# Side-chain swaps in an antibody Fv against Hfq

The target was the RNA-binding protein Hfq from the Terrabacteria group.

Target sequence: MKASYNIQDHFLNQLRKEMVPTTVFLVSGFQIRGVIKSFDNFTVIVESEGRQQLIYKHAISTFSPARNVTLYEPDAVEVTEG

Starting Fv, numbered sequentially along each chain: VH: EVQLQESGAELMKPGASVKISCKATGYTYTNVFNEWIKQRPGHSLEWIGEIFLNKGYTYYNEKVKGKVTFTADASSNTAYMQLSSLTSEDSAVYYCARKYQGKLYWGQGTTLTVSS VL: DIELTQSPATLSVTPGDSVSLSCRASQSVLINLHWYQQKSHESPRLLIKYANRLESGIPSRFSGSGSGTDFTLSINSVETEDFGVYFCQQTNNFPITFGGGTKLDIK

Modelled complex:
Amino acid sequence: MKASYNIQDHFLNQLRKEMVPTTVFLVSGFQIRGVIKSFDNFTVIVESEGRQQLIYKHAISTFSPARNVTLYEPDAVEVTEG
Amino acid sequence: EVQLQESGAELMKPGASVKISCKATGYTYTNVFNEWIKQRPGHSLEWIGEIFLNKGYTYYNEKVKGKVTFTADASSNTAYMQLSSLTSEDSAVYYCARKYQGKLYWGQGTTLTVSS
Amino acid sequence: DIELTQSPATLSVTPGDSVSLSCRASQSVLINLHWYQQKSHESPRLLIKYANRLESGIPSRFSGSGSGTDFTLSINSVETEDFGVYFCQQTNNFPITFGGGTKLDIK
């Protein structure tokens, strides 16, 4: 049985692990700049300005990191668009 | 009380280098951006760039590449900006600014005068 | 770079007047437009964030409106402590940029 690869989870996990400052663009036009603390299928927790916010993923347009992160694809896993 | 304290005014000769500091007191949070802003007399504000204190990540305005270098000491909550090869165009007030808990704090400004 | 054009450059008013200051962006900055006040020999002071959100501690006579490319700062019943220079700032795109300022003078 083949496990699906999730580019979103991989990207968010790299941002979290490296503590890369990231601008979270909301669909409303607001921006939240901070570090990704945790996430699940529906939410992202961002620490910004000394406070944590839980943001529902459907409210997010773009994650824009302050620096590029290294993305490594897992062996034997194909990327599937959901 | 959160405060940003910048280093004192500087009188410098052309070609020299100077290092301006910005220390925060009243909190110990280091997952913070320190912004640097320049203002020449009678001119608007010009964004120089920023440094993320904890990791030292920097982002510079392209217009100042090669002129400025940002560093930080997270343990003392202090950001530094070094300006090199000074000219009269570098004469300005230099501000630092940071956001914490929904508020924007400014340093008092460092006046740099570059004169023969 | 996103240019911010402020008008008028100077505005002379009597205390008690209401005024509006304009800031126009060269391309959309959505709501990522902020307003600052700067008095002589002082650091800038944030008044309005995200086009229309009043910063804590700022008098309610200040208000902001607009989105995209056209923004307005309004001061209802100007007081003597309001004289100074007003800047807009965009944070939608790097580099962060400021407008040229509007000087609010007495009389």

All structures and binding outcomes here were computed, and none was measured.

## 1. Heavy Y100N and light I31P

Heavy Y100, in CDR-H3, rested against Hfq G50, and light I31, in CDR-L1, against Hfq F30. Following these swaps, the complex showed greatly improved predicted binding, and this variant became the reference.

Heavy N100 only grazed Hfq E49, while light P31 covered both Hfq G29 and F30. Heavy K99 gained a salt bridge to Hfq E49, heavy Q101 a hydrogen bond to the Hfq G50 backbone, and heavy N31 contact with Hfq V35. Hydrogen bonds from heavy Y57 to Hfq E18 and light N92 to Hfq Q31 were lost. Less bulk may have let CDR-H3 settle, and proline may have stiffened CDR-L1.

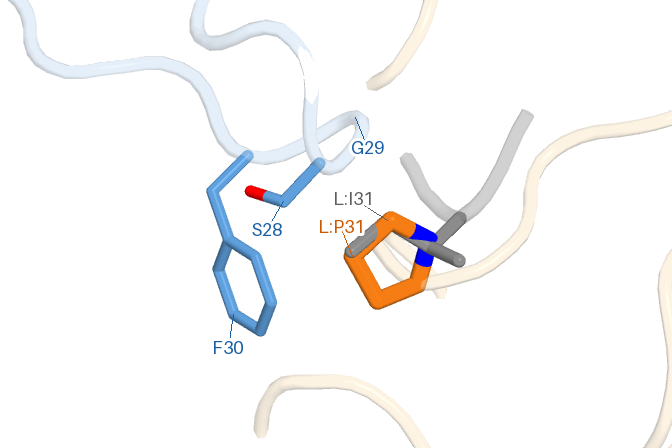
Light I31P, with the old side chain gray, the new one orange, and Hfq S28, G29 and F30 blue. Only one of the repeated predictions is pictured each time, with dashes for its possible hydrogen bonds; the text follows the consensus of the predictions, so the two can differ.

## 2. Light Y50F and N92L

Light Y50, in CDR-L2, lay against Hfq F30, and the backbone of light N92, in CDR-L3, hydrogen-bonded to Hfq Q31. This variant was predicted to bind much more weakly than the reference.

The Fv shifted, with light F50 still on Hfq F30 and light L92 just brushing Hfq F25 and Q31. Both swaps removed polar groups, and either loss could have mattered.

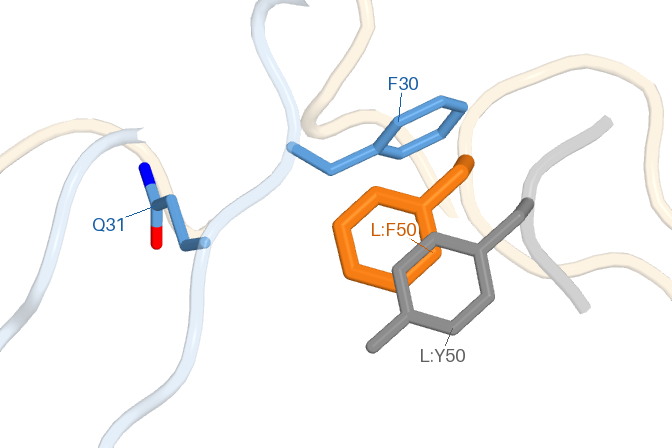
Light Y50F beside Hfq F30 and Q31.

## 3. Heavy N31Y and F52I

Heavy N31, in CDR-H1, touched Hfq V35 and hydrogen-bonded to Hfq E47. Heavy F52, in CDR-H2, covered Hfq P21 and V35. With both swaps applied, modelled binding was sharply reduced.

The Fv moved, neither new residue held a contact, and heavy Y29 and F33 lost packing. Tyrosine may have been too large for the asparagine's site, or isoleucine a poor substitute for a flat ring.

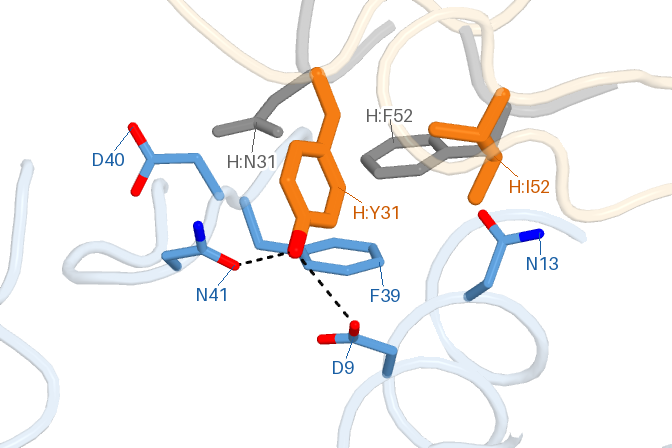
Heavy N31Y and F52I near Hfq D9, N13 and F39, with the old binder overlaid on the new pose.

## 4. Heavy Y29F and N31Q

Heavy Y29, in CDR-H1, leaned on Hfq E49 and G50, while heavy N31 met Hfq V35 and E47. With these swaps, the Fv ranked far below the reference in predicted binding.

No reliable binding arrangement emerged. Losing the hydroxyl or lengthening the amide may have upset the polar fit.

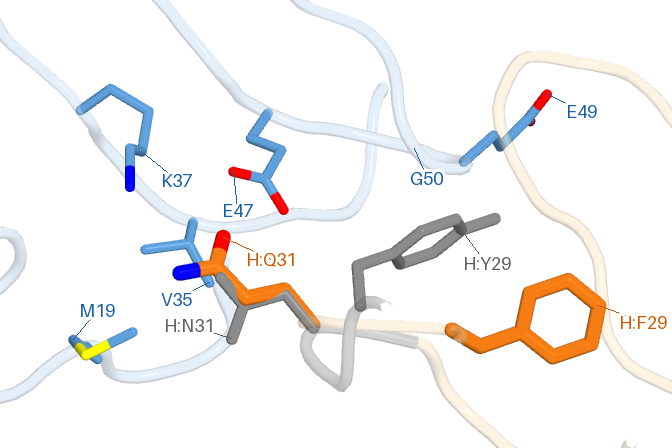
Heavy Y29F and N31Q overlaid on the earlier pose, near Hfq V35, E47, E49 and G50.

## 5. Heavy F33W and G102D

Heavy F33, in CDR-H1, contacted Hfq P21 and R33, and the backbone of heavy G102, in CDR-H3, hydrogen-bonded to Hfq E49. Following the swaps, computed binding was severely impaired.

The Fv could not be placed with confidence. Tryptophan may have crowded its site, and aspartate would have brought negative charge near Hfq E49.

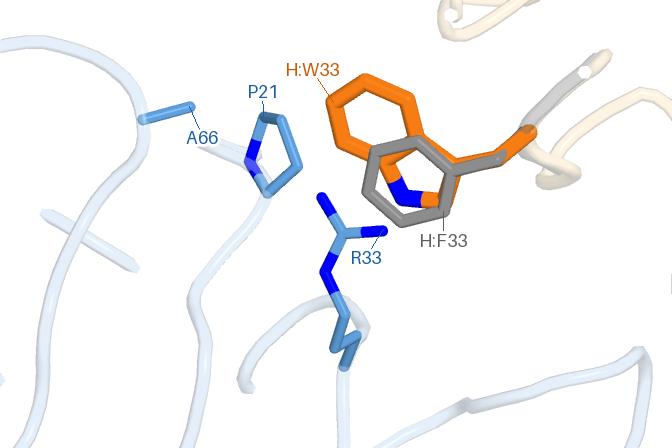
Heavy F33W overlaid on the earlier pose, with Hfq P21, R33 and A66.

## 6. Heavy T58D and G102Y

Both original residues made backbone hydrogen bonds, heavy T58 in CDR-H2 to Hfq R67 and heavy G102 to Hfq E49. The variant was expected to bind far more weakly than the reference.

Its contacts were uncertain. Tyrosine is uncharged, so if heavy position 102 was responsible, size or backbone geometry seemed likelier than repulsion.

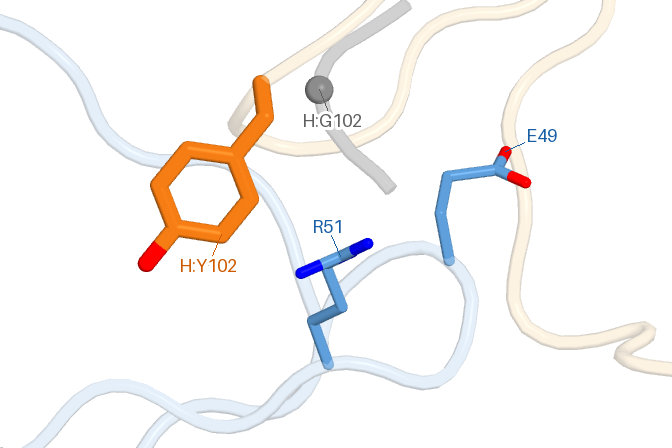
Heavy G102Y with Hfq E49 and R51.

## 7. Heavy F33Y and F52G

These phenylalanines shared Hfq P21, with heavy F33 also reaching Hfq R33 and heavy F52 reaching Hfq V35. With both replaced, predicted binding fell steeply.

No dependable complex emerged. Glycine plausibly left the hydrophobic patch uncovered, though the added tyrosine hydroxyl could also have contributed.

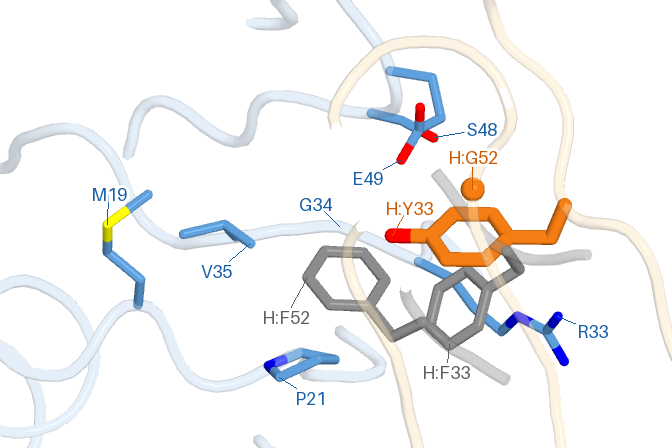
Heavy F33Y and F52G near Hfq P21, R33 and V35.

## 8. Heavy G102I and light N32T

Heavy G102 bonded to Hfq E49, and light N32, in CDR-L1, hydrogen-bonded to the Hfq G29 backbone. With these swaps, the Fv placed far below the reference in modelled binding.

Its position was unresolved. Branched isoleucine may have strained CDR-H3, or threonine may have been too short to reach Hfq G29.

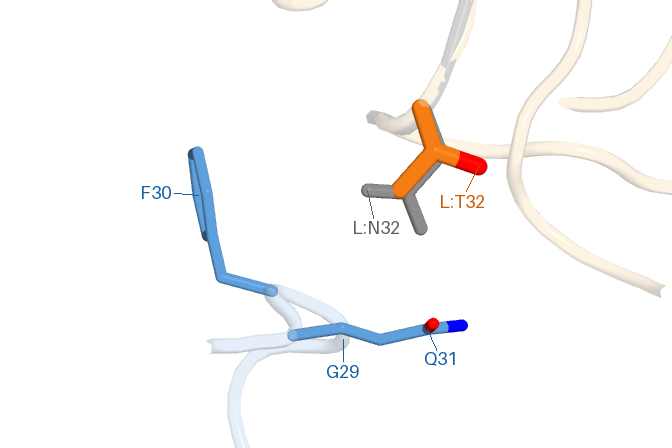
Light N32T overlaid on the earlier pose, with Hfq G29, F30 and Q31.

## 9. Heavy Y29Q and Y57K

Heavy Y29 touched Hfq E49 and G50, while heavy Y57, in CDR-H2, lay on Hfq P21 and R67. Following the swaps, the complex showed badly impaired predicted binding.

No trustworthy contacts could be read. Lysine beside Hfq R67 may have been repelled, although its effect was inseparable from the glutamine's.

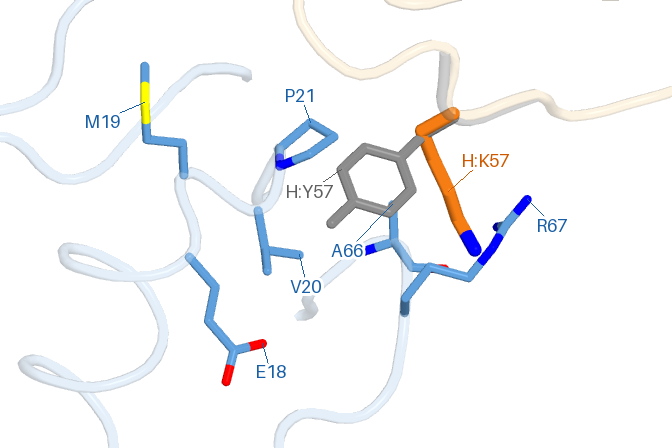
Heavy Y57K overlaid on the earlier pose, near Hfq E18, P21 and R67.

## 10. Heavy N100D and light T91S

Heavy N100 skimmed Hfq E49, and light T91, in CDR-L3, skimmed Hfq Q31. This variant was predicted to bind much less strongly than the reference.

No clear docking geometry emerged. Aspartate keeps asparagine's shape but adds a charge that Hfq E49 could have repelled.

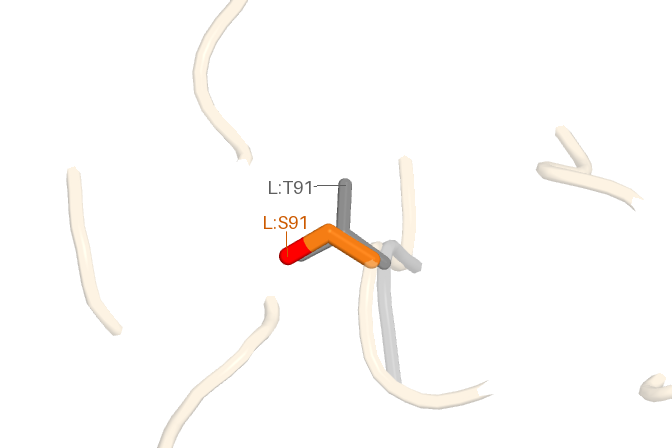
Light T91S overlaid on the earlier pose, with no Hfq residue close enough to draw.

## 11. Light Y50I and F94M

Light Y50 met Hfq F30, and light F94, in CDR-L3, met Hfq R33. With these swaps applied, computed binding was greatly reduced.

Light I50 still touched Hfq F30, but light R53 no longer did, and light M94 hardly reached Hfq R33. Gains elsewhere, including a salt bridge from heavy E35 to Hfq R33, did not compensate. Thinner coverage of Hfq F30 was a possible cause.

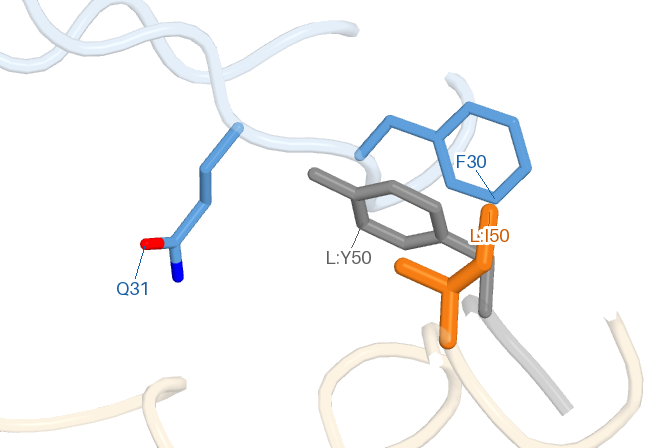
Light Y50I beside Hfq F30 and Q31.

## 12. Heavy Y29H and Y57I

Heavy Y29 sat against Hfq E49 and G50, and heavy Y57 against Hfq P21 and R67. With these swaps, the Fv ranked above the reference in predicted binding and replaced it.

Heavy H29 kept only Hfq G50, while heavy I57 kept both partners, suggesting that a ring was unnecessary there. The contacts did not explain the gain.

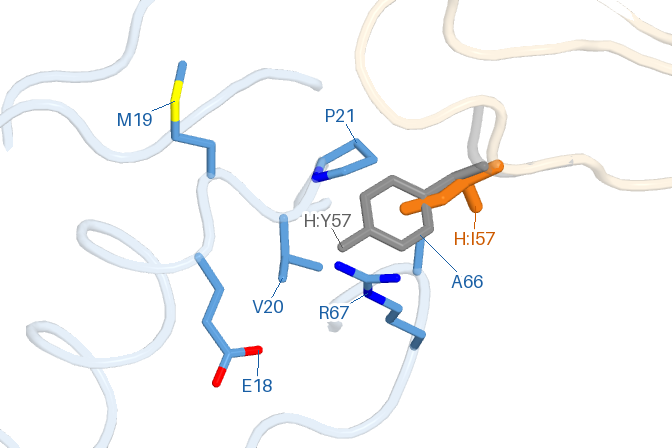
Heavy Y57I near Hfq E18, P21 and R67.

## 13. Heavy Y59E and light F94K

Heavy Y59, in CDR-H2, had no lasting contact, and light F94 now only brushed Hfq R33. Following the swaps, modelled binding improved, and both were carried forward.

Heavy E59 also made no stable contact, while light K94 put a positive charge near Hfq R33. That would normally be unfavorable, so the contacts left this result unexplained.

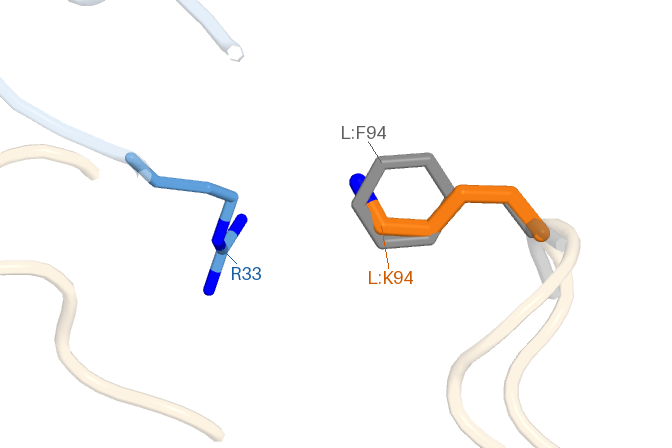
Light F94K beside Hfq R33.

## 14. Heavy Q101N and light R53V

Heavy Q101, in CDR-H3, bonded backbone to backbone with Hfq E49 and also hydrogen-bonded to the Hfq G50 backbone. Light R53, in CDR-L2, lay on Hfq F30. The variant was expected to bind more weakly than the reference.

Heavy N101 kept only the bond to Hfq E49, and light V53 lost its contact. Both side chains were probably too short.

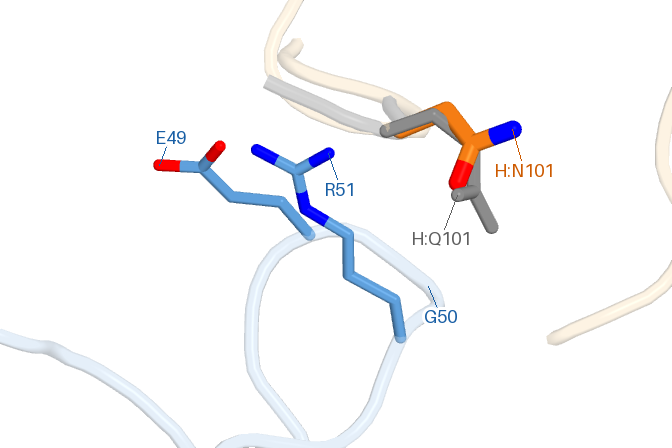
Heavy Q101N with Hfq E49, G50 and R51.

## 15. Heavy N100V and light R53E

Heavy N100 grazed Hfq E49 and G50, and light R53 contacted Hfq F30. With both swaps applied, predicted binding dropped sharply.

The Fv found no convincing placement. Valine may have distorted CDR-H3, or glutamate may have suited an aromatic face less well than arginine.

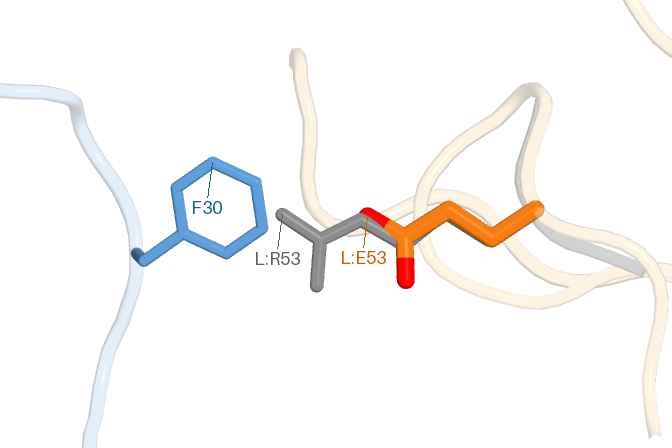
Light R53E overlaid on the earlier pose, beside Hfq F30.

## 16. Heavy E50V and F52L

Heavy E50, in CDR-H2, formed a salt bridge with Hfq R33, and heavy F52 covered Hfq P21 and V35. With these swaps, the Fv ranked far below the reference in computed binding.

The interface was undefined. Valine cannot form that salt bridge, and leucine may have fitted the patch less well than a ring.

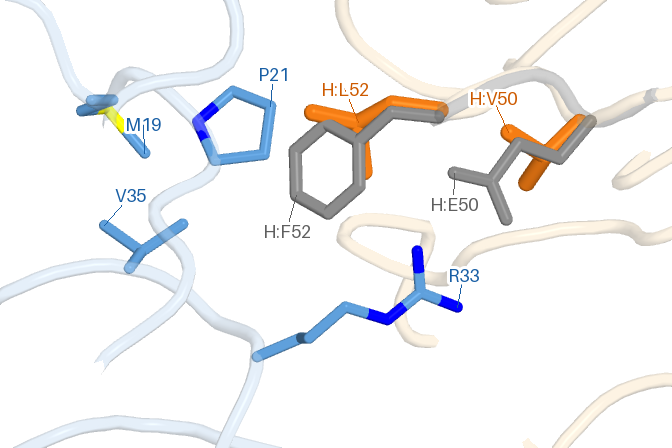
Heavy E50V and F52L overlaid on the earlier pose, near Hfq P21, R33 and V35.

## 17. Heavy H29F and I57Y

Heavy H29 touched Hfq G50, and heavy I57 touched Hfq P21 and R67. Following the swaps, the complex showed strongly impaired predicted binding.

Heavy Y57 kept both partners, but heavy F29 lost contact and heavy G102 lost its bond to Hfq E49. Since earlier references had tolerated heavy Y57, the wholly nonpolar ring at heavy position 29 was the likelier cause.

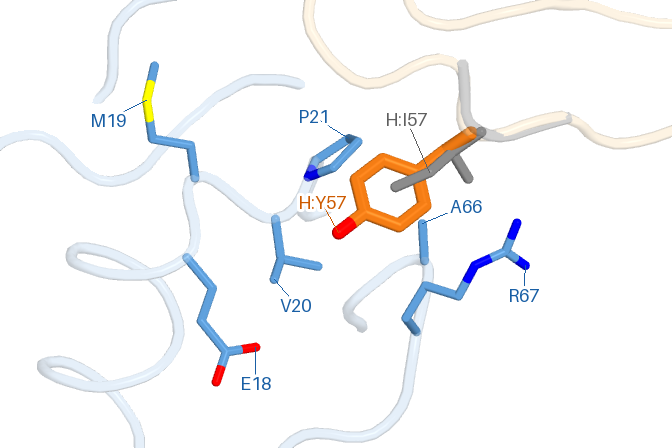
Heavy I57Y near Hfq E18, P21 and R67.

## What Hfq wants from a binder

Variant 13 was the best overall, with far better predicted binding than the start and a confidently modelled interface. It carried heavy Y29H, Y57I, Y59E and Y100N, plus light I31P and F94K.

Final Fv: VH: EVQLQESGAELMKPGASVKISCKATGYTHTNVFNEWIKQRPGHSLEWIGEIFLNKGITEYNEKVKGKVTFTADASSNTAYMQLSSLTSEDSAVYYCARKNQGKLYWGQGTTLTVSS VL: DIELTQSPATLSVTPGDSVSLSCRASQSVLPNLHWYQQKSHESPRLLIKYANRLESGIPSRFSGSGSGTDFTLSINSVETEDFGVYFCQQTNNKPITFGGGTKLDIK

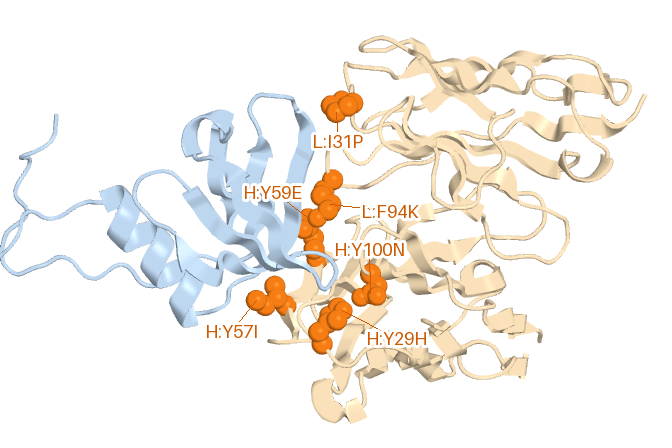
The final complex, with Hfq pale blue, the Fv pale orange and side chains changed from the start as orange spheres.

Because swaps came in pairs, preferences at single positions remain inferences. The predictions favored phenylalanines at heavy 33 and 52 and hydrophobic heavy I57 around Hfq P21, with light P31, aromatic Y50 and long, cationic R53 around Hfq F30. Acidic heavy E35 and E50 paired with Hfq R33, and basic heavy K99 with Hfq E49.

Along Hfq E47 to G50, they favored a polar ring at heavy 29, short neutral amides at heavy 31 and 100, glutamine's reach at heavy 101 and glycine at heavy 102. Light N32 and N92 added hydrogen bonds to Hfq G29 and Q31.

The predictions disfavored variants that replaced heavy F52 or G102, shortened light R53, put phenylalanine at heavy 29, or placed an acid near Hfq E49.